The target is dTDP-4-dehydrorhamnose 3,5-epimerase from Alphaproteobacteria.

Target sequence: MLNVTKTTLPEVLILEPRKFEDNRGFFSETYNLKRAQDMAGIPTNFVQDNVSLSKKKGTVRGIHFQKPPFAQDKLVRVLKGRILDIAVDLRQGSPNFGQSVGVELSSDNFLQLFIPKGFGHAFCTLADDTEVQYKVTDYYTPEHDAGIIWNDETLNIQWPFPKESLLLSEKDQILPPFSELHDFFTYEQVRL

Starting binder sequence: MKITIKVRIFRRNGRLWAKISARWRDRRGVLIFHNKLVSSRNPREFLRKYREALRIFRRELRRR

This is the structural model for those sequences.
Amino acid sequence: MLNVTKTTLPEVLILEPRKFEDNRGFFSETYNLKRAQDMAGIPTNFVQDNVSLSKKKGTVRGIHFQKPPFAQDKLVRVLKGRILDIAVDLRQGSPNFGQSVGVELSSDNFLQLFIPKGFGHAFCTLADDTEVQYKVTDYYTPEHDAGIIWNDETLNIQWPFPKESLLLSEKDQILPPFSELHDFFTYEQVRL
Amino acid sequence: MKITIKVRIFRRNGRLWAKISARWRDRRGVLIFHNKLVSSRNPREFLRKYREALRIFRRELRRR
């Protein structure tokens, strides 16, 4: 019912739900709490679902995280369209600190990305009218909302379009650089 | 399968830095990338870390 693959940042997981196809289309369990926990060790406390519509391809959202004690795990899927979905390891002491992975998610490939607490999140849309849904494990808490500038030279995120063609909010264009990141997240040696 | 690896080496704040980026499509045709950073103030330690970082990509390629 669910296929799970580790990315090259092994705490960041690709989930592929099974689709049952017939002459009408398809059916899929896109989220099953017990199955996600049993197959992938994903937390069981998703409490809020969000959706966004980005009208133009080349729309960038991120790099975002929510600070402790209101840190969020995220489970991201695409309802319509395509994104490059990106996770950045922000855990102090991590062997992968400041590294990032990106995965193409679409309504066609039906993949989901699990981004655990301690990772920054961004995406870039690859199609017009892209709809992204994600589940989070803590409520939106604006006083703890934080981020890193999208074009940070140290992180050097590989955007799929020329930087001058990307569309970002004003807020995302004034986020601080990675070099100013406080020790919000600490790497834990316990491995899954 | 074909993987593209880009490396940029520079000096900043008394340290040597290497930005290493790998990009490929997996068996499903899905675009995947990984960006990795290594640094050290000591050139010998830097080269050791840099070589180890490249070995890790070769290991990951075998898993794909």
């Amino acid at each position: 019912m669910l296929n799970v693959t580790k990315t090259t940042l092994p705490e960041v997981l690709i989930l592929e739900p099974r689709k049952f196809e017939d002459n009408r289309g398809f059916f899929s369990e896109t989220y099953n709490l017990k199955r996600a926990q049993d197959m992938a060790g994903i937390p069981t406390n998703f409490v809020q679902d969000n959706v966004s519509l980005s009208k133009k391809k080349g729309t960038v959202r991120g790099i975002h995280f929510q600070k402790p004690p209101f840190a969020q795990d995220k489970l991201v899927r695409v309802l319509k369209g395509r994104i490059l979905d990106i996770a950045v390891d922000l855990r102090q002491g991590s062997p992968n600190f400041g590294q990032s992975v990106g995965v193409e998610l679409s309504s066609d490939n039906f993949l989901q990305l699990f981004i655990p607490k301690g990772f920054g999140h961004a995406f870039c849309t690859l199609a017009d009218d892209t709809e992204v849904q994600y589940k989070v494990t803590d409520y939106y808490t604006p006083e703890h909302d934080a981020g890193i500038i999208w074009n940070d030279e140290t992180l050097n995120i590989q955007w799929p379009f020329p930087k001058e063609s990307l569309l970002l909010s004003e807020k995302d264009q004034i986020l601080p650089p990675f070099s100013e990141l406080h020790d919000f997240f600490t790497y834990e040696q316990v491995r899954l | 399968m074909k993987i593209t690896i880009k490396v940029r080496i520079f000096r900043r704040n008394g340290r040597l830095w290497a930005k290493i980026s790998a990009r490929w499509r997996d068996r499903r045709g899905v675009l995947i990338f990984h960006n990795k950073l290594v640094s050290s103030r000591n050139p010998r330690e830097f080269l050791r870390k840099y070589r180890e970082a490249l070995r890790i990509f070769r290991r990951e390629l075998r898993r794909r």

All structures and outcomes described here are model predictions, untested by experiment.

## Variant 1: V30E

With the swap V30E in the starting binder, the modelled interface deteriorates sharply. Val30, on the binder's third strand, rests against target Glu104 and Leu111. A carboxylate may be unwelcome beside an acid and a hydrophobic side chain, but the variant cannot be placed reliably enough to tell. The starting binder remains the parent sequence, the best design so far and the basis for the next variant.

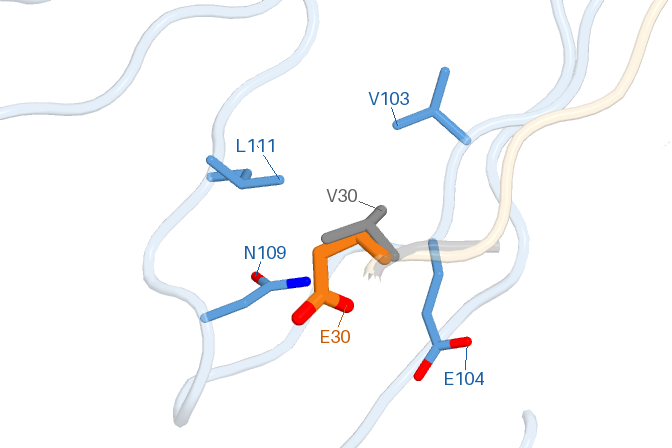
V30E beside target Glu104, Asn109 and Leu111, with the old side chain gray, the new one orange and target residues blue. Here and below, any dashes link polar atoms that lie close in one sampled model; the text goes by what most predictions agree on, which may be fewer bonds.

## Variant 2: K6R+F33Y+N35S

With K6R+F33Y+N35S, the modelled interface improves. Binder positions 33 and 35 keep their backbone pairing with target Gly102 and Ser100. Phe33 lay against target Leu84, Ile86, Val101 and Gly102; Tyr33 meets Gly102, Ile157 and Gln158 and hydrogen-bonds to the Gln158 backbone. Ser35 adds hydrogen bonding to target Ser100, and Arg6 bonds to target Gln158, where Lys6 had no stable partner.

The added polar contacts plausibly help, but the binder also shifts on the target, and no single swap can be credited. All three enter the parent sequence.

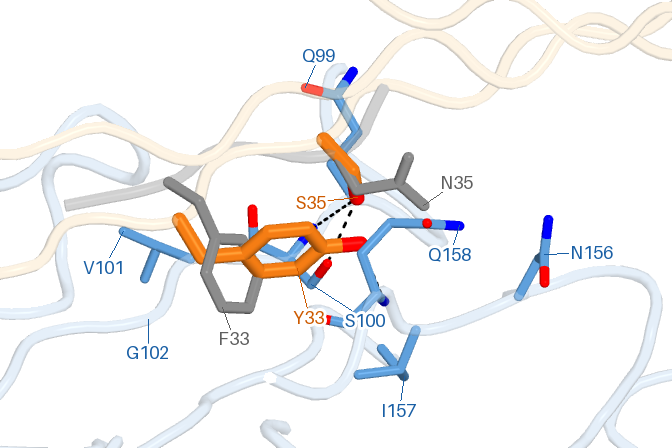
F33Y and N35S near target Ser100, Gly102, Ile157 and Gln158.

## Variant 3: H34I

The single swap H34I improves the modelled interface. His34, on the binder's third strand, both touches and hydrogen-bonds to target Thr8; isoleucine keeps only the packing. The bond is evidently dispensable, and a β-branched hydrophobic residue may better suit both the strand and the threonine's methyl group. Ile34 is carried forward.

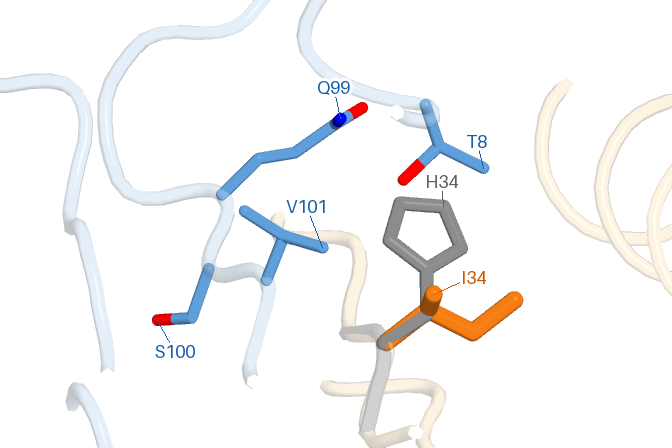
H34I with target Thr8, Gln99 and Val101.

## Variant 4: I32T

After I32T, the modelled interface deteriorates. Binder Ile32 only grazes target Gly102 and Val103, and threonine keeps just the faint contact with Gly102. Both side chains are β-branched, so lost hydrophobic bulk is a possible cause, though such light contacts explain little. The parent sequence keeps isoleucine.

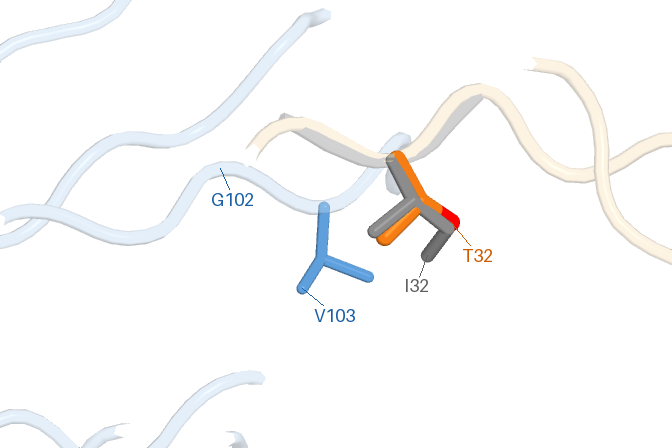
I32T opposite target Gly102 and Val103.

## Variant 5: R23Y+K36Y

Combining R23Y+K36Y makes the modelled interface deteriorate. Arg23, on the binder's second strand, hydrogen-bonds to the backbone of target Gln158 and Trp159. Tyrosine keeps the Gln158 bond and lies against Leu84 and Gln158. Binder position 36 still touches target Gln99 but now bonds through its backbone, while binder Tyr33 trades target Ser100 and Ile157 for Leu84. Either new ring might disturb the fit, and neither is kept.

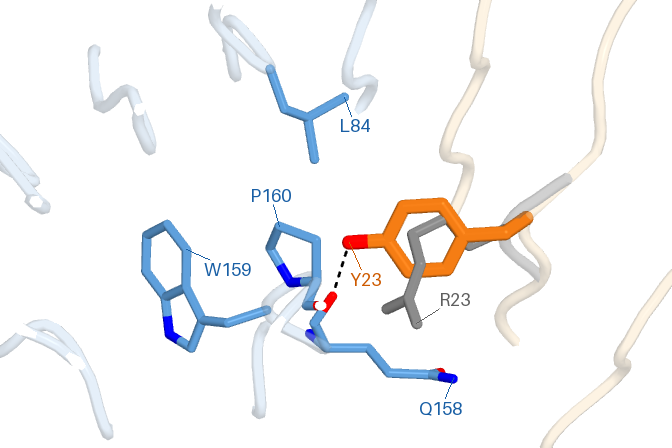
R23Y near target Leu84, Gln158 and Trp159.

## Variant 6: I34M+S35L

With I34M+S35L, the modelled interface deteriorates severely, and the pair is dropped. In the parent sequence, Ile34 touches target Thr8 and Ser35 bonds to the target Ser100 backbone. The variant has no dependable placement. Leucine lacks serine's hydroxyl and may crowd the paired strands, although methionine could also contribute.

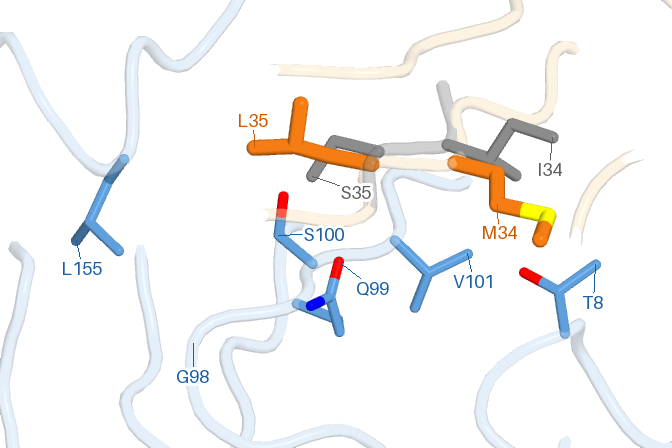
S35L and I34M among target Thr8, Ser100 and Leu155.

## Variant 7: K19R+L31F

The swaps K19R+L31F cause a large deterioration of the modelled interface. Binder Lys19 bonds to the backbone of target Leu155, whereas arginine bonds to that of Glu153 and Thr154. Phe31 retains leucine's contacts with target Leu84 and Glu104. Elsewhere, binder Arg8 and Arg23 lose their bonds to the target backbone, suggesting that even chemically conservative swaps can unsettle a polar network. The parent sequence stands.

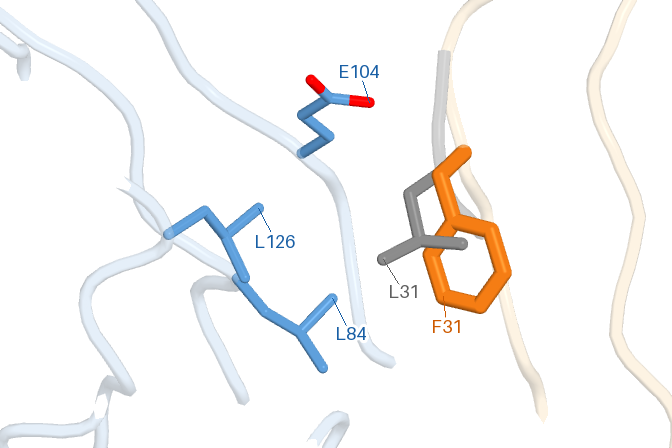
L31F beside target Leu84, Glu104 and Leu126.

## Variant 8: R23K+S35V+E60M

Under R23K+S35V+E60M, the modelled interface deteriorates greatly. The replaced residues bond to the backbone of target Gln158 and Trp159, bond to target Ser100, and touch target Thr8, respectively. No trustworthy arrangement emerges for the variant, which is discarded. As in variant 6, binder Ser35 becomes hydrophobic, a suggestive parallel that does not isolate the cause.

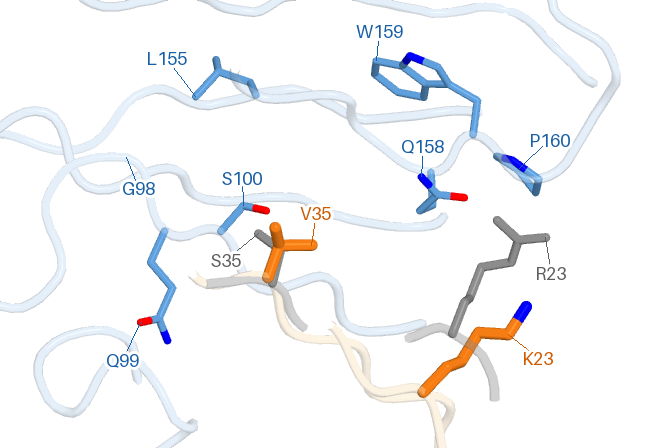
S35V and R23K with target Ser100, Gln158 and Trp159.

## Variant 9: R12F+S21V+Y33G

When R12F+S21V+Y33G is introduced, the modelled interface deteriorates sharply. The swaps remove the groups behind binder Arg12's salt bridge to target Glu153, Ser21's hydrogen bond to target Gln158, and Tyr33's broad packing. Glycine may also loosen the pairing strand. With the binder's position uncertain, these costs cannot be separated, and no swap is retained.

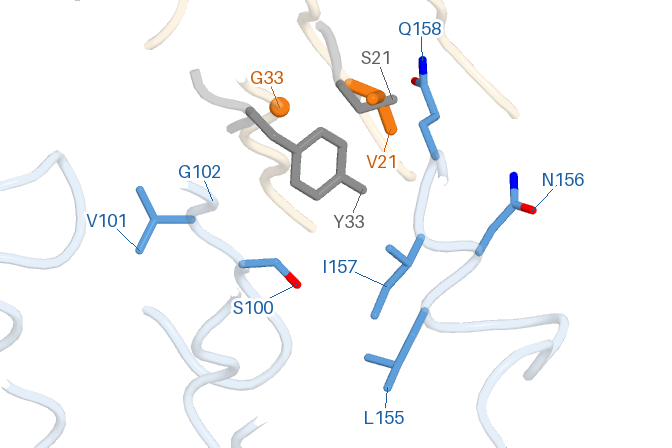
Y33G and S21V, laid onto the parent sequence's pose, near target Ser100, Gly102, Ile157 and Gln158.

## Variant 10: V30E

Applied to the current parent sequence, V30E makes the modelled interface deteriorate. Glu30 stays against target Glu104 but exchanges valine's contact with Leu111 for a hydrogen bond to Asn109. Binder Arg28 loses its salt bridge to target Glu16, and binder Tyr33 its bond to target Gln158. The new bond apparently does not repay these losses, and valine stays.

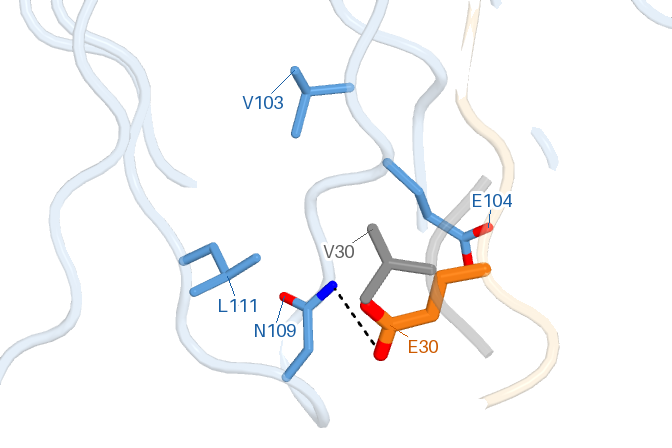
V30E among target Glu104, Asn109 and Leu111.

## Variant 11: R6Q+I34L

With R6Q+I34L, the modelled interface deteriorates. Binder Gln6 hydrogen-bonds to target Gln158, against which arginine was resting, and Leu34 touches target Thr8 as isoleucine did. These contacts do not explain the decline, though leucine's weaker preference for strands might contribute. Neither swap is adopted.

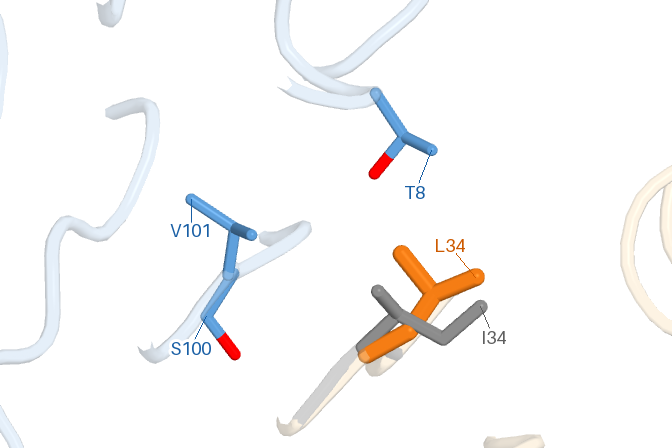
I34L next to target Thr8, Ser100 and Val101.

## Variant 12: F10Q+K36H

The pair F10Q+K36H leads the modelled interface to deteriorate. Phe10, on the binder's first strand, covers target Thr154, while glutamine finds no lasting partner. His36 reproduces lysine's packing and hydrogen bonding with target Gln99. The lost aromatic contact is thus the more visible explanation, although histidine is not cleared. The parent sequence is unchanged.

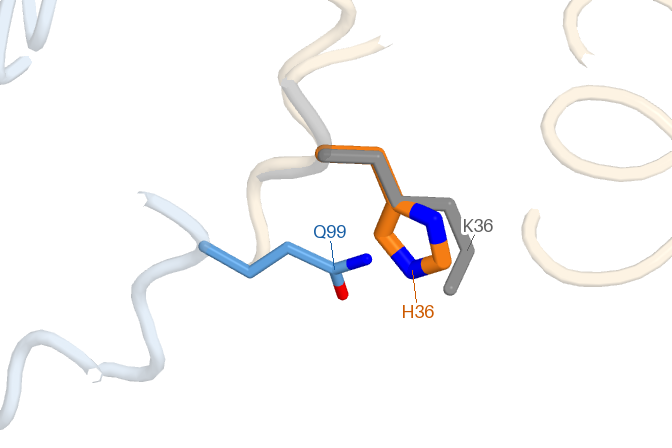
K36H beside target Gln99.

## Variant 13: N13G+R23L

After N13G+R23L, the modelled interface improves. Binder Leu23 gives up arginine's bonds to the backbone of target Gln158 and Trp159 and settles against Gln158 and Pro160. An aliphatic side chain plausibly suits the nonpolar proline ring. Binder Asn13 only brushes target Ser179, and glycine makes no stable contact, but it could ease the turn of its loop. Either swap may help, and both join the parent sequence.

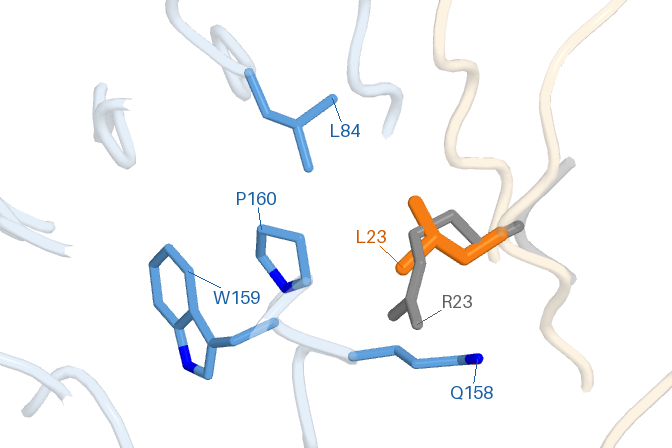
R23L near target Gln158, Trp159 and Pro160.

## Variant 14: V30E+R62A

V30E+R62A leaves the modelled interface essentially unchanged. Binder Glu30 again trades target Leu111 for Asn109, and the bridge from binder Arg28 to target Glu16 disappears. Position 62, on the binder's helix, has no persistent contact with either side chain. Gains elsewhere, such as binder Leu31 meeting target Pro160, may compensate, but the contacts do not show why glutamate is tolerated here. The parent sequence is retained.

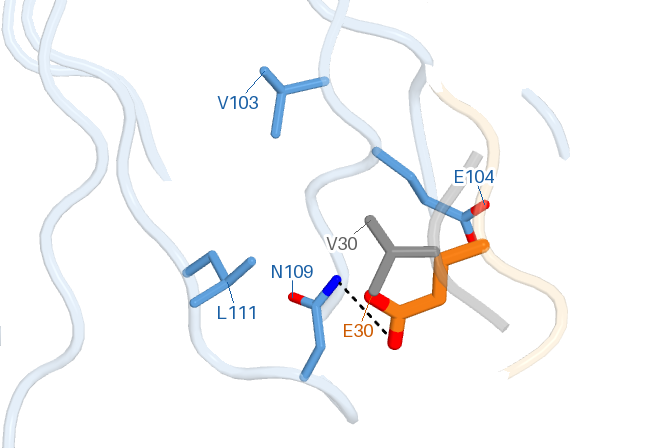
V30E with target Val103, Glu104, Asn109 and Leu111.

## Variant 15: K19P+V30E

With K19P+V30E, the modelled interface deteriorates. In the parent sequence, Lys19 bonds to the backbone of target Leu155 and Asn156; proline merely lies against Thr154 and Asn156. It has no hydrogen-bond donor and may strain the binder's second strand. Glu30 again gains target Asn109 while binder Arg28 loses its salt bridge, so the cost may be shared. Both swaps are set aside.

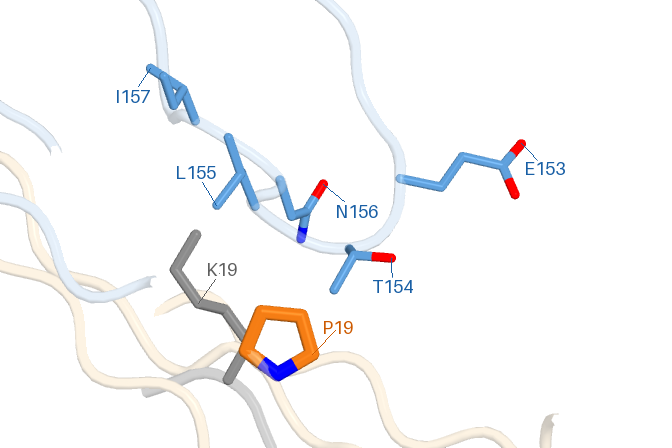
K19P along target Thr154, Leu155 and Asn156.

## Variant 16: R8H+V30E+S39H

The combination R8H+V30E+S39H makes the modelled interface deteriorate. Binder Arg8 bonds to the backbone of target Glu153, whereas the shorter histidine only skims Glu153 and Asn156. Binder position 39 has no steady partner before or after, and Glu30 repeats its exchange of target Leu111 for Asn109. Lost reach at position 8 is a plausible contributor, and the variant is not kept.

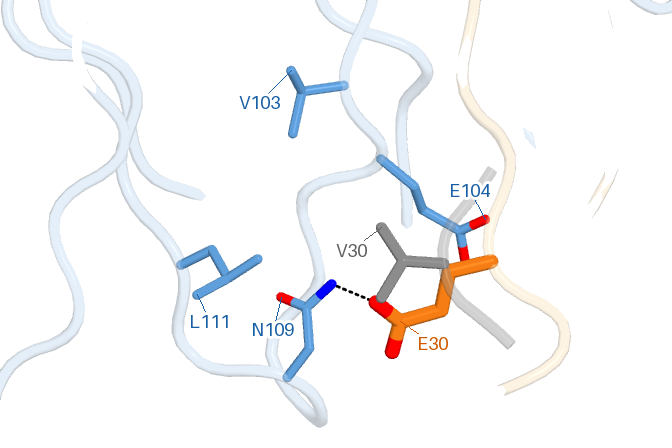
V30E near target Glu104, Asn109 and Leu111.

## Variant 17: R8H+K19P+V30E

When R8H+K19P+V30E are brought together, the modelled interface deteriorates. Binder positions 8 and 19 lose their bonds to the backbone of target Glu153, Leu155 and Asn156, and binder Arg28 parts from target Glu16. New bonds from binder Glu30 to target Asn109, and from the backbone of binder Thr4 and Ser21 to target Gln158, seem insufficient compensation. The parent sequence stays.

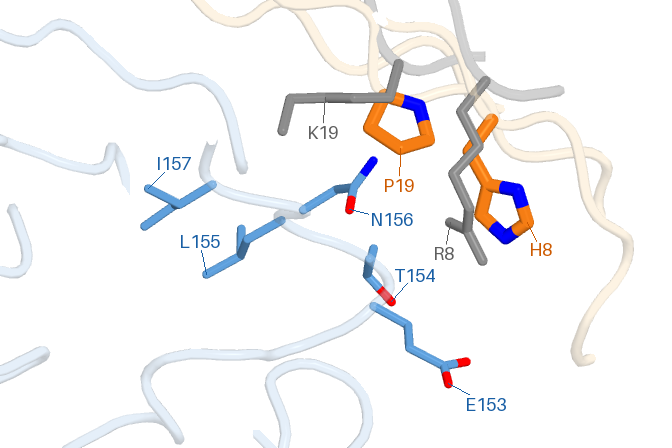
K19P and R8H beside target Glu153, Thr154, Leu155 and Asn156.

## Variant 18: R12A+L23F+R28E

With R12A+L23F+R28E, the modelled interface deteriorates severely. Binder Phe23 extends leucine's packing to target Leu84 and Trp159, but Ala12 and Glu28 have no stable partners where the arginines formed salt bridges with target Glu153 and Glu16. Lost charge complementarity probably outweighs the wider packing, although the ring itself may fit poorly. The swaps are rejected.

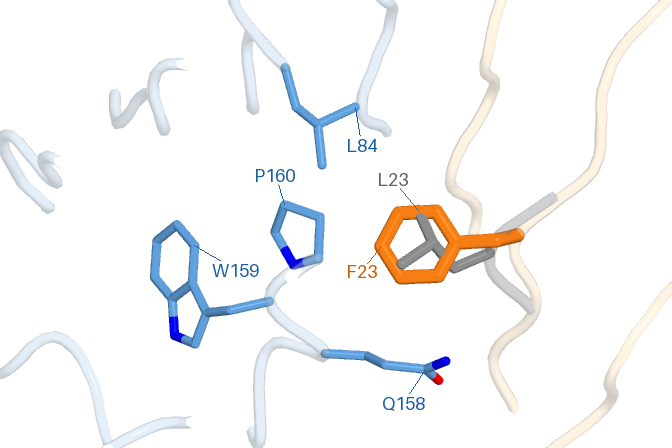
L23F against target Leu84, Gln158, Trp159 and Pro160.

## The resulting design

The best design is variant 13, which carries K6R+N13G+R23L+F33Y+H34I+N35S. Its modelled interface is greatly improved over the start and is predicted with confidence.

Final binder sequence: MKITIRVRIFRRGGRLWAKISALWRDRRGVLIYISKLVSSRNPREFLRKYREALRIFRRELRRR

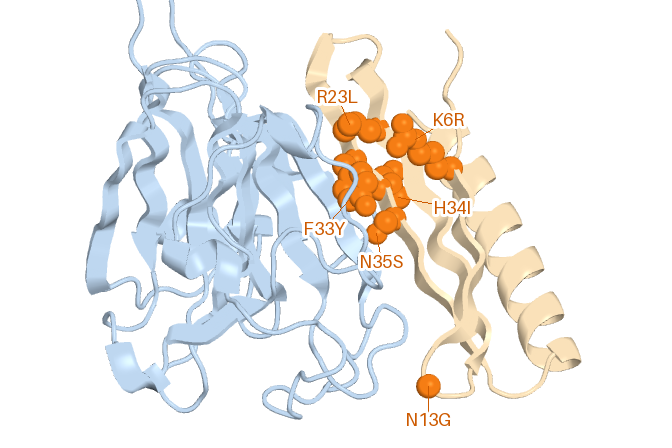
The final complex, with the target pale blue, the binder pale orange and side chains that differ from the start as orange spheres.

The predictions favor a binder strand whose backbone pairs with target Glu104, Gly102 and Ser100 through positions 31, 33 and 35. Along that strand they favor leucine at 31, tyrosine at 33 for both packing and hydrogen bonding, and a small, polar serine at 35. Isoleucines at 32 and 34 face target Val103 and Thr8, and valine at 30 faces target Leu111. These last three preferences rest on single swaps, while the others are inferred from combinations.

At the target loop from Glu153 to Pro160, the predictions favor long hydrogen-bond donors such as binder Arg8 and Lys19, with nonpolar packing from Phe10 and Leu23. They also favor positive charges at binder positions 12 and 28, opposite target Glu153 and Glu16. They weigh against removing those charges, placing a hydrophobic residue at 35, or putting glycine at 33 or proline at 19. Glutamate at 30 is at best tolerated, despite the hydrogen bond it can add.